# Fitting a nanobody to UPF0235 protein Lepil_0373

How does a binder grip a surface where flexible, charged arginines sit beside greasy side chains and the backbone of a strand? Each calls for a different partner, and this site on the bacterial UPF0235 protein Lepil_0373 puts them close together. Everything said here about structure and binding comes from computed predictions, not measurements.

The target sequence: MRRYSVHVKPKSSKQGVHVLEDGTLEVRVHSPPEDGKANAELIETLARHLGVKRRHVSIVSGETARHKIIEVSDV

The starting nanobody (VHH): EVKLVESGGGLVQPGGSLRLSCAASGSISRYSAMGWYRQTPGKQRDLVADIFGNGIINYGDSVKGRFTISRDNTKNTVYLQMNSLKPEDTAVYYCYGRIGLILDYWGQGTQVTVSS

The two are predicted to dock like this:
């Protein structure tokens, strides 16, 4: 089980994951912040980047905020 | 080479306090996350507390309000202050650190025993 500090950048032209110097994951998503769309795309983007299934990735803090804590469970 | 060395465990009465230390090799600014997990025999490791490189702190539900995680960058050490200890806090406590995205490192563990 791993936990990540994540800063989400919604409405980006590029989707991707960057590790910042303080260890925060900057995650760019295309989706707007509303309707949980950015959260869904965040989970998918992180799951793909980490090579895990979407069901193993969850938001454990900051669901309505751009700064989030994400948990990746073991298989 | 990454090394994490725990200290400060021991036997304590219920209601007592302990302070665990985790000395890290190299600068702790390299770590994207550091913290503490605990394990009882036959169970999986449970989150106790973690602190991220950006200063965000997270606690397991059973220790909120009783335990405090902190770090000292000049000593490259992470601390866990454990107050109001209960018998259910009895476990082996592991320091952990993560560098980058997936490089996880674990200490060898320190026993904490809370006897009634």
């Amino acid at each position: 089980m791993r936990r990540y500090s994540v800063h989400v950048k919604p409405k980006s032209s590029k989707q991707g994951v960057h590790v910042l110097e303080d260890g925060t994951l900057e995650v760019r998503v295309h989706s707007p912040p509303e309707d949980g769309k950015a959260n869904a795309e965040l989970i998918e983007t992180l799951a793909r980047h980490l090579g895990v299934k979407r069901r193993h990735v969850s938001i454990v803090s900051g669901e309505t905020a751009r700064h989030k804590i994400i948990e990746v469970s073991d298989v | 080479e990454v090394k994490l060395v725990e200290s400060g465990g021991g036997l304590v009465q219920p209601g007592g306090s302990l302070r665990l230390s985790c000395a890290a090799s190299g600068s702790i600014s390299r770590y994207s996350a550091m913290g503490w997990y605990r394990q009882t025999p036959g169970k999986q490791r449970d989150l106790v507390a973690d602190i991220f490189g950006n200063g965000i702190i997270n606690y397991g539900d059973s220790v909120k309000g009783r335990f405090t995680i902190s770090r000292d960058n000049t000593k490259n050490t992470v601390y866990l202050q454990m107050n109001s200890l209960k018998p259910e806090d009895t476990a082996v406590y592991y320091c952990y650190g993560r560098i980058g995205l997936i490089l996880d490192y674990w200490g060898q563990g320190t026993q904490v025993t809370v006897s009634s």

Residues are numbered sequentially along each chain, not by an antibody scheme. In the starting model, the binder's CDR2 and CDR3 loops meet the target strand running from R2 to S5, while CDR1 lies near target D22 and G23.

1. This mutant swaps S to Q at position 29, D to S at position 50 and N to P at position 54. In CDR1, S29 grazes target E21; in CDR2, D50 forms a salt bridge with target R3, and N54 hydrogen-bonds to target S5 and T24. Do these swaps reduce binding? Yes, they are predicted to reduce it. No reliable pose emerges. Lost polar contacts or proline's rigidity could be responsible, but the effects cannot be separated.

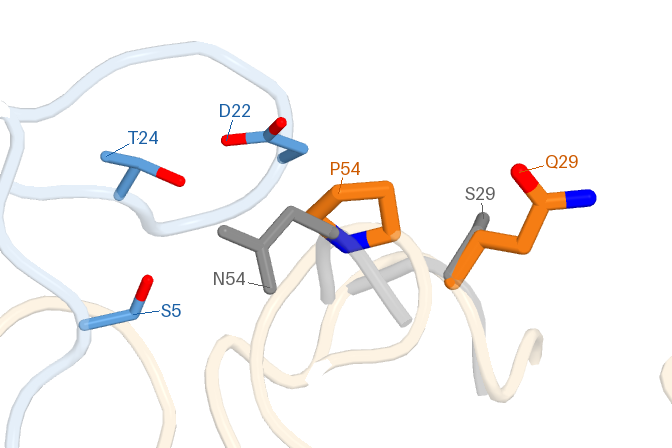
Positions 54 (N to P) and 29 (S to Q) on the earlier pose, with old side chains gray, new ones orange and target S5, D22 and T24 blue. Each close-up shows one of several predicted models, with close polar atoms joined by dashes; the text follows the consensus of the predictions, so the two can differ.

2. In CDR3, I102 rests against target R2 and hydrogen-bonds to it through the backbone. Does I to Y at position 102 hurt binding? No, it helps in the prediction, and this mutant becomes the running best. Y102 keeps those contacts, reaches the target's helix residue L50 and hydrogen-bonds to its backbone. The longer, hydroxyl-tipped side chain probably bridges strand and helix.

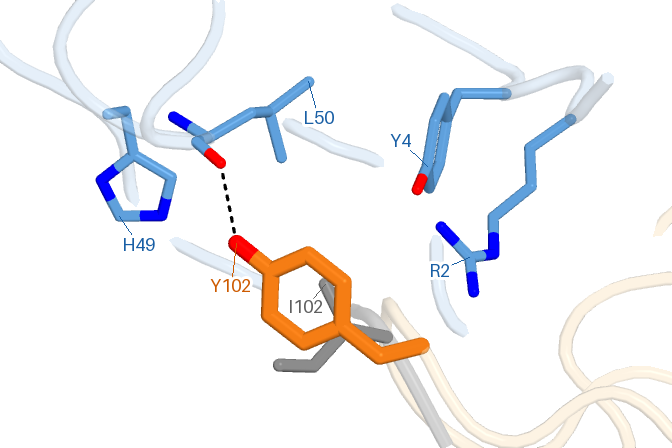
I to Y at position 102, with target R2, Y4, H49 and L50.

3. Binder D50 now only brushes target R3. How does D to M at position 50 change binding? It sharply erodes predicted binding, leaving no dependable pose. Even without close contact, a negative charge may help accommodate the arginine, which methionine cannot do.

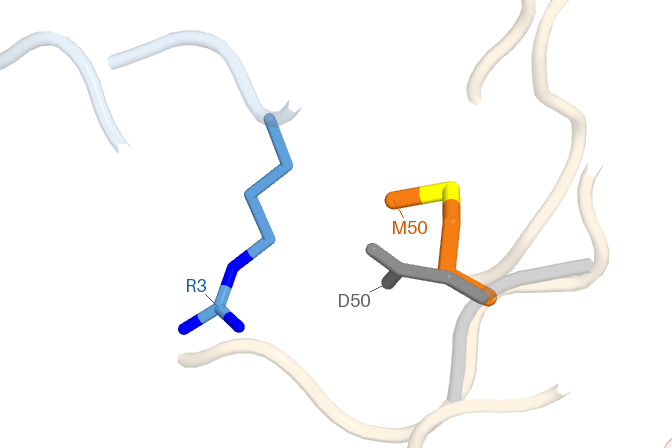
D to M at position 50, overlaid on the earlier pose beside target R3.

4. In CDR3, R98 hydrogen-bonds to the backbone of target R3 and lies against target Y4. Is R to N at position 98 a gain-of-binding swap? No, it is predicted to lose binding. The binder's placement becomes uncertain; asparagine is polar but probably too short to make both contacts.

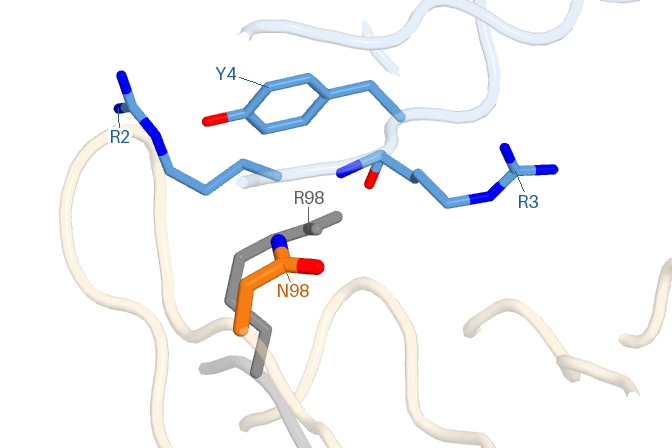
R to N at position 98, with target R2, R3 and Y4.

5. The running best therefore retains R98 against target R3 and Y4. Is binding tighter, looser or the same with R to P at position 98? Much looser, by prediction, with no trustworthy pose. Proline also lacks arginine's reach, and it may distort the base of the loop as well.

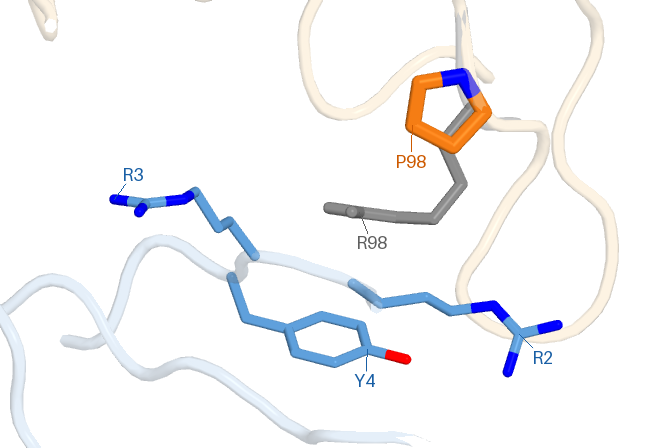
R to P at position 98, placed on the earlier pose near target R2, R3 and Y4.

6. In CDR2, F52 nestles among target R3, Y4, S5 and I69. Which way does F to W at position 52 move binding? Steeply downward in the prediction. No convincing complex forms, suggesting that the larger double ring does not fit where phenylalanine sits.

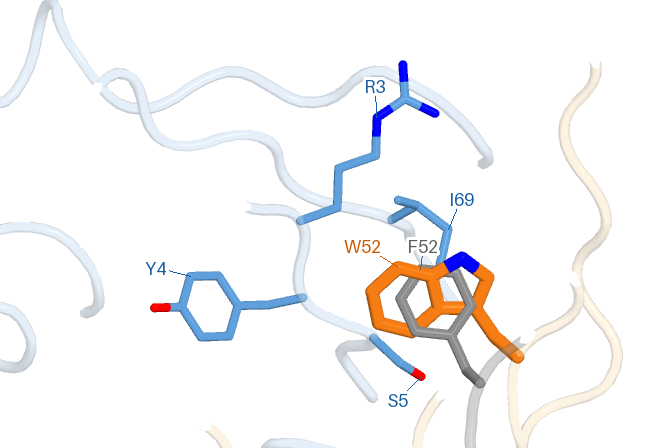
F to W at position 52, with target R3, Y4, S5 and I69.

7. In CDR3, D104 lies against target R2 and forms a salt bridge with it. Does D to W at position 104 reduce binding? Yes, predicted binding falls greatly. The pose is unresolved, but replacing the arginine's charge partner with a bulky neutral ring is a plausible cause.

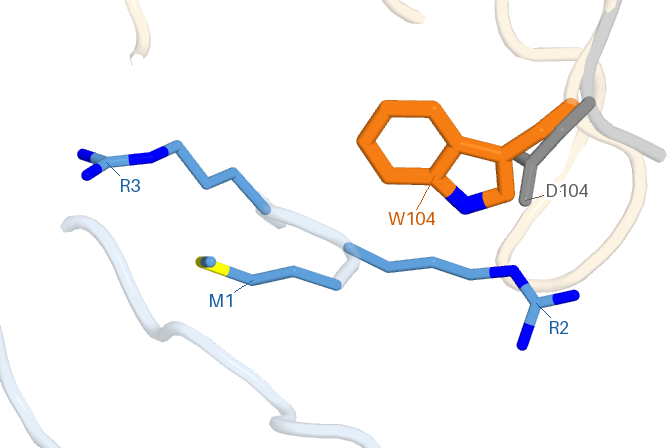
D to W at position 104, set on the earlier pose with target M1, R2 and R3.

8. This mutant combines S to N at position 32, D to Q at position 50 and D to W at position 104. Binder S32 touches target G23, D50 skims target R3, and D104 pairs with target R2. Does the combination hurt binding? Yes, it badly hurts predicted binding, and no clear pose results. The swap at 104 is damaging alone, so little can be inferred about the other two.

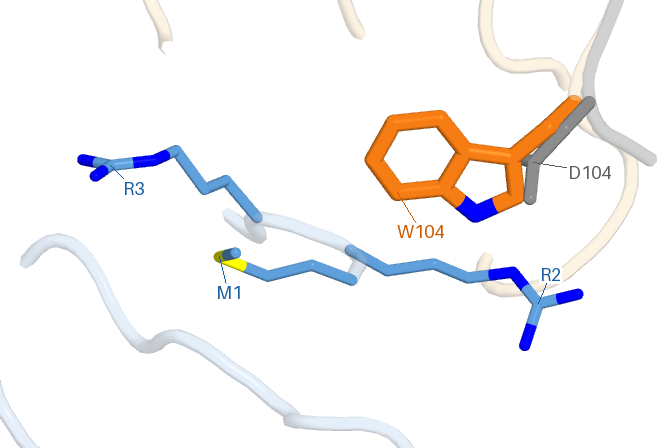
This mutant's D to W at position 104, on the earlier pose with target M1, R2 and R3.

9. In CDR2, N58 makes only glancing contact with target R3. What does N to D at position 58 do to binding? It boosts predicted binding and joins Y102 in the running best. D58 forms a salt bridge with R3 and contacts target I69. Since the side chain hardly changes size, the added charge is the likely reason.

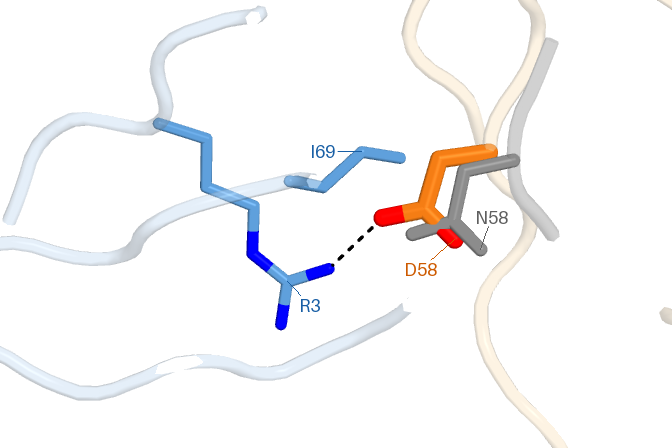
N to D at position 58, with target R3 and I69.

10. Binder F52 still spans target R3, Y4, S5 and I69. Should F to L at position 52 count as a gain of binding? No, the predicted loss is large. L52 keeps R3 and S5 but gives up Y4 and I69. Other contacts shift: binder D50 regains its salt bridge, while binder L47 leaves R3 and D58 leaves I69. Leucine seems unable to cover what the flat ring covers.

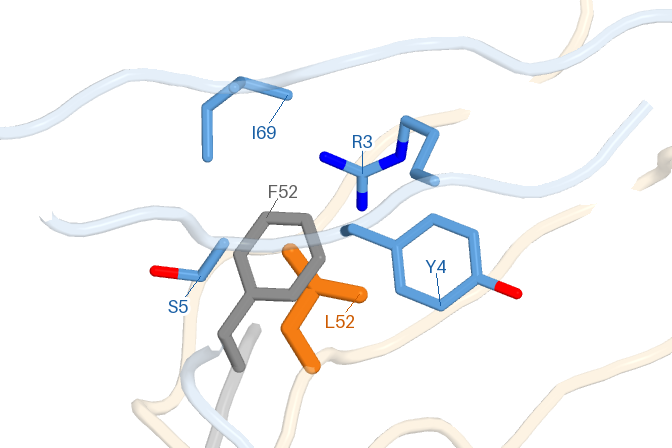
F to L at position 52, with target R3, Y4, S5 and I69.

11. Here the swaps are I to L at position 56, Y to Q at position 102 and D to N at position 104. In CDR2, I56 touches target H67; Y102 links target R2 and L50, and D104 pairs with R2. Tighter, looser or the same? Far looser, as computed, with no settled pose. Losing both ring and charge around R2 may explain it, though no swap is isolated.

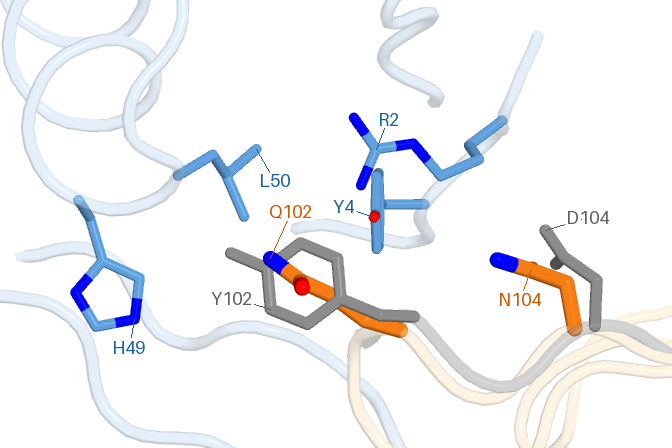
Y to Q at position 102 and D to N at position 104, with target R2, Y4, H49 and L50.

12. The running best still has I56 against target H67. In which direction does I to Y at position 56 take binding? Downward: modelled binding deteriorates. Y56 still touches H67, and binder N54 even gains a hydrogen bond to it, so the contacts do not explain the loss.

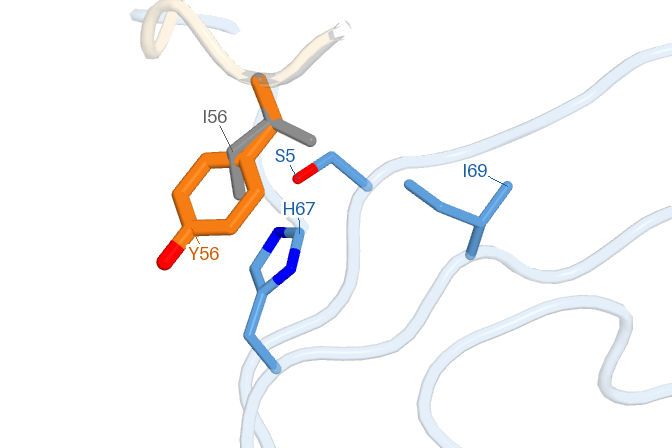
I to Y at position 56, with target S5, H67 and I69.

13. Binder N54 hydrogen-bonds to target S5 and T24. Does N to K at position 54 reduce binding? No, predicted binding roughly holds, though the running best keeps N54. K54 trades those bonds for contact with the target's loop residue D22. Lysine near an acid may compensate, although no salt bridge appears.

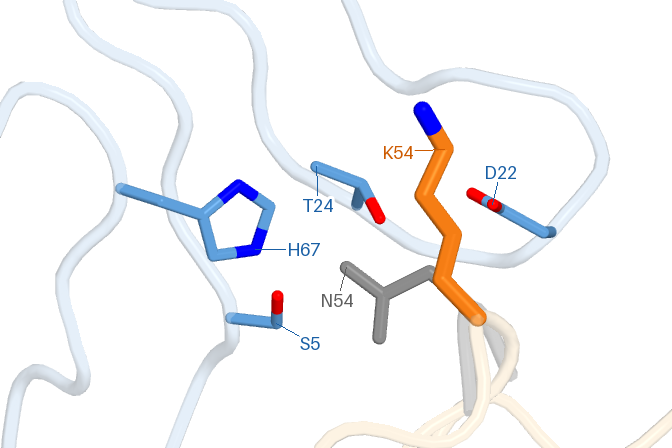
N to K at position 54, with target S5, D22, T24 and H67.

14. With D58 in place, binder F52 retains its contacts with target R3, Y4, S5 and I69. Does F to W at position 52 hurt binding in this setting? Yes, severely, according to the prediction. Again no credible pose appears, which supports the idea of a poor fit.

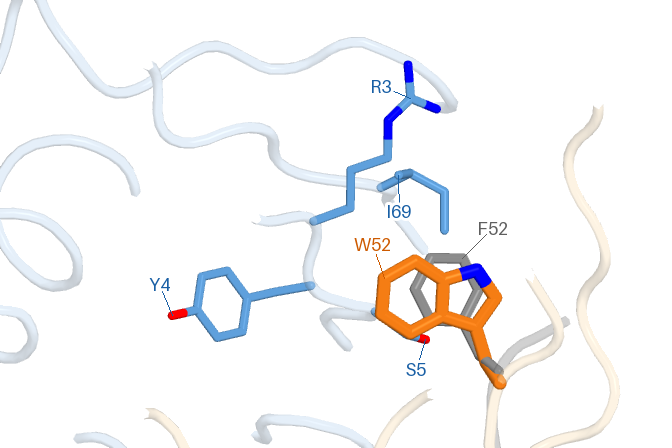
F to W at position 52, beside target R3, Y4, S5 and I69.

15. In CDR1, Y31 scarcely reaches target D22. How does Y to E at position 31 affect binding? It strongly erodes computed binding. E31 remains marginal to D22, while binder L101 loses target Y4 but gains L50, and Y102 stops packing against target R2. Repulsion between the acids might shift the binder, but such faint contact leaves this uncertain.

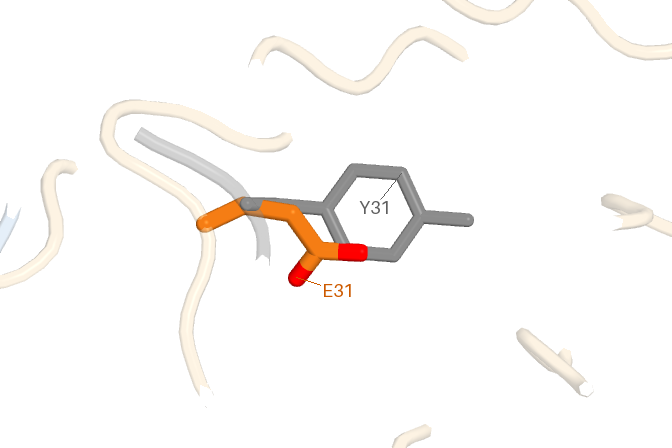
Y to E at position 31, with no target residue close enough to draw.

16. Binder Y102 contacts and hydrogen-bonds to both target R2 and L50. Is Y to L at position 102 a gain-of-binding swap? No, it loses binding in the model. L102 merely grazes target R2, Y4 and L50, although binder L101 picks up L50. As with isoleucine, a greasy side chain without tyrosine's reach and hydroxyl seems less suitable.

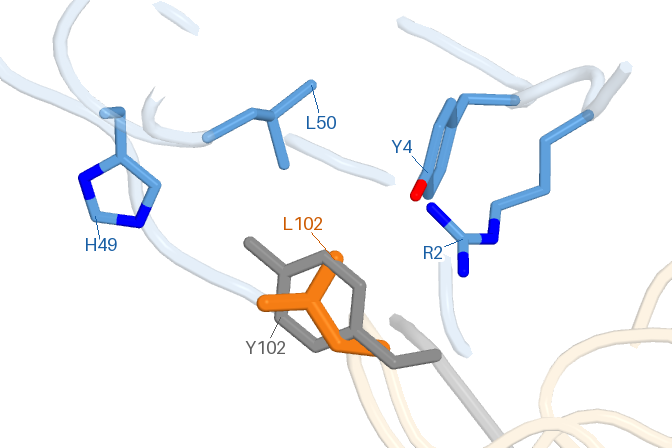
Y to L at position 102, with target R2, Y4, H49 and L50.

17. This mutant swaps Y to L at position 31, I to Y at position 56 and D to Y at position 58. Y31 brushes target D22, I56 touches target H67, and D58 pairs with target R3 and contacts I69. Is the verdict tighter, looser or the same? Tighter, by prediction, and all three swaps enter the running best. L31 makes no lasting contact, Y56 keeps H67, and Y58 spreads across target R3, V60, S61 and I69. R3 also gains a hydrogen bond from framework Y37 and a salt bridge from binder D50. Broader packing, with another acid serving R3, may explain the gain, but no single swap can take the credit.

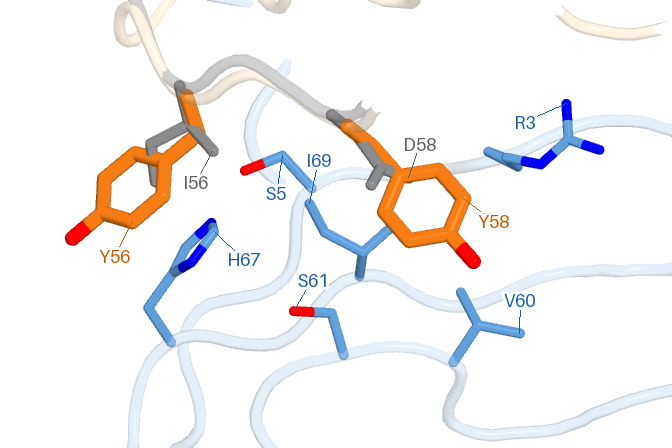
D to Y at position 58 and I to Y at position 56, with target R3, V60, S61, H67 and I69.

18. Binder Y56 now leans on target H67. Which way does Y to H at position 56 shift binding? Neither way appreciably, in the prediction, so Y56 stays. H56 keeps the H67 contact amid small rearrangements elsewhere, suggesting that either ring can serve here.

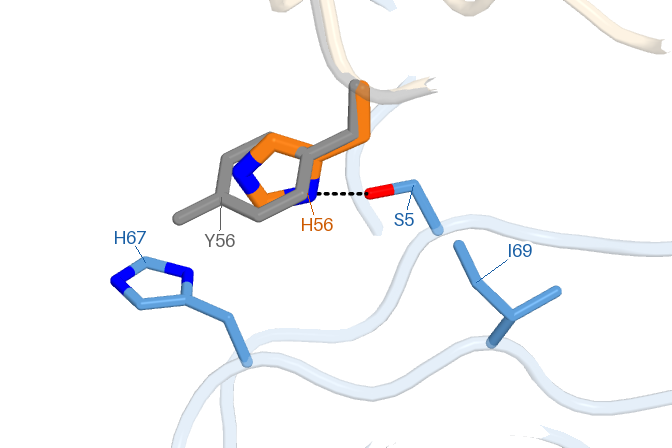
Y to H at position 56, with target S5, H67 and I69.

The overall best is mutant 17, which differs from the start by L31, Y56, Y58 and Y102. It is predicted to bind far better than the starting design, with moderate confidence in the modelled interface.

Its sequence: EVKLVESGGGLVQPGGSLRLSCAASGSISRLSAMGWYRQTPGKQRDLVADIFGNGYIYYGDSVKGRFTISRDNTKNTVYLQMNSLKPEDTAVYYCYGRIGLYLDYWGQGTQVTVSS

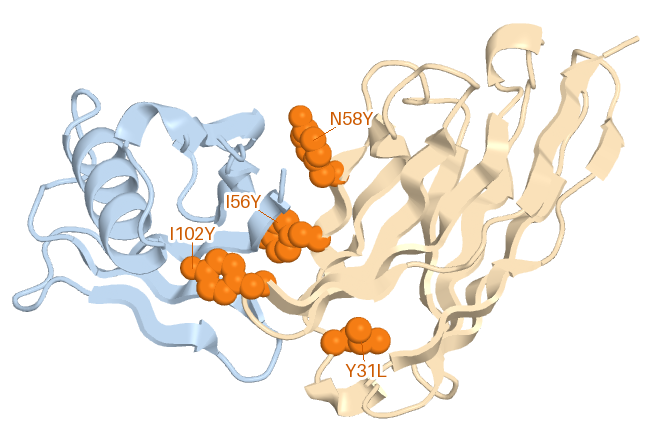
The whole final complex, with the target pale blue, the binder pale orange and side chains that differ from the start as orange spheres.

What, then, does this target want? The predictions favor a binder that surrounds the target's R2 to S5 strand with acids and well-fitted rings. Target R2 is served by aspartate at binder position 104 and tyrosine at 102, which also reaches the backbone of target L50. Target R3 is served by aspartate at 50, with framework Y37 and L47 alongside. Phenylalanine at 52 and arginine at 98 hold the strand, while binder L101, never swapped, lies against target Y4, L25 and L50. At 58, aspartate improves on asparagine, and tyrosine works in company with L31 and Y56. Position 54 accepts asparagine or lysine, and the preference at 56 appears to depend on the other swaps present.

The predictions argue against a larger or smaller side chain at 52, a shorter one at 98, an aliphatic one at 102, an acid at 31, and hydrophobic replacements for the aspartates at 50 and 104.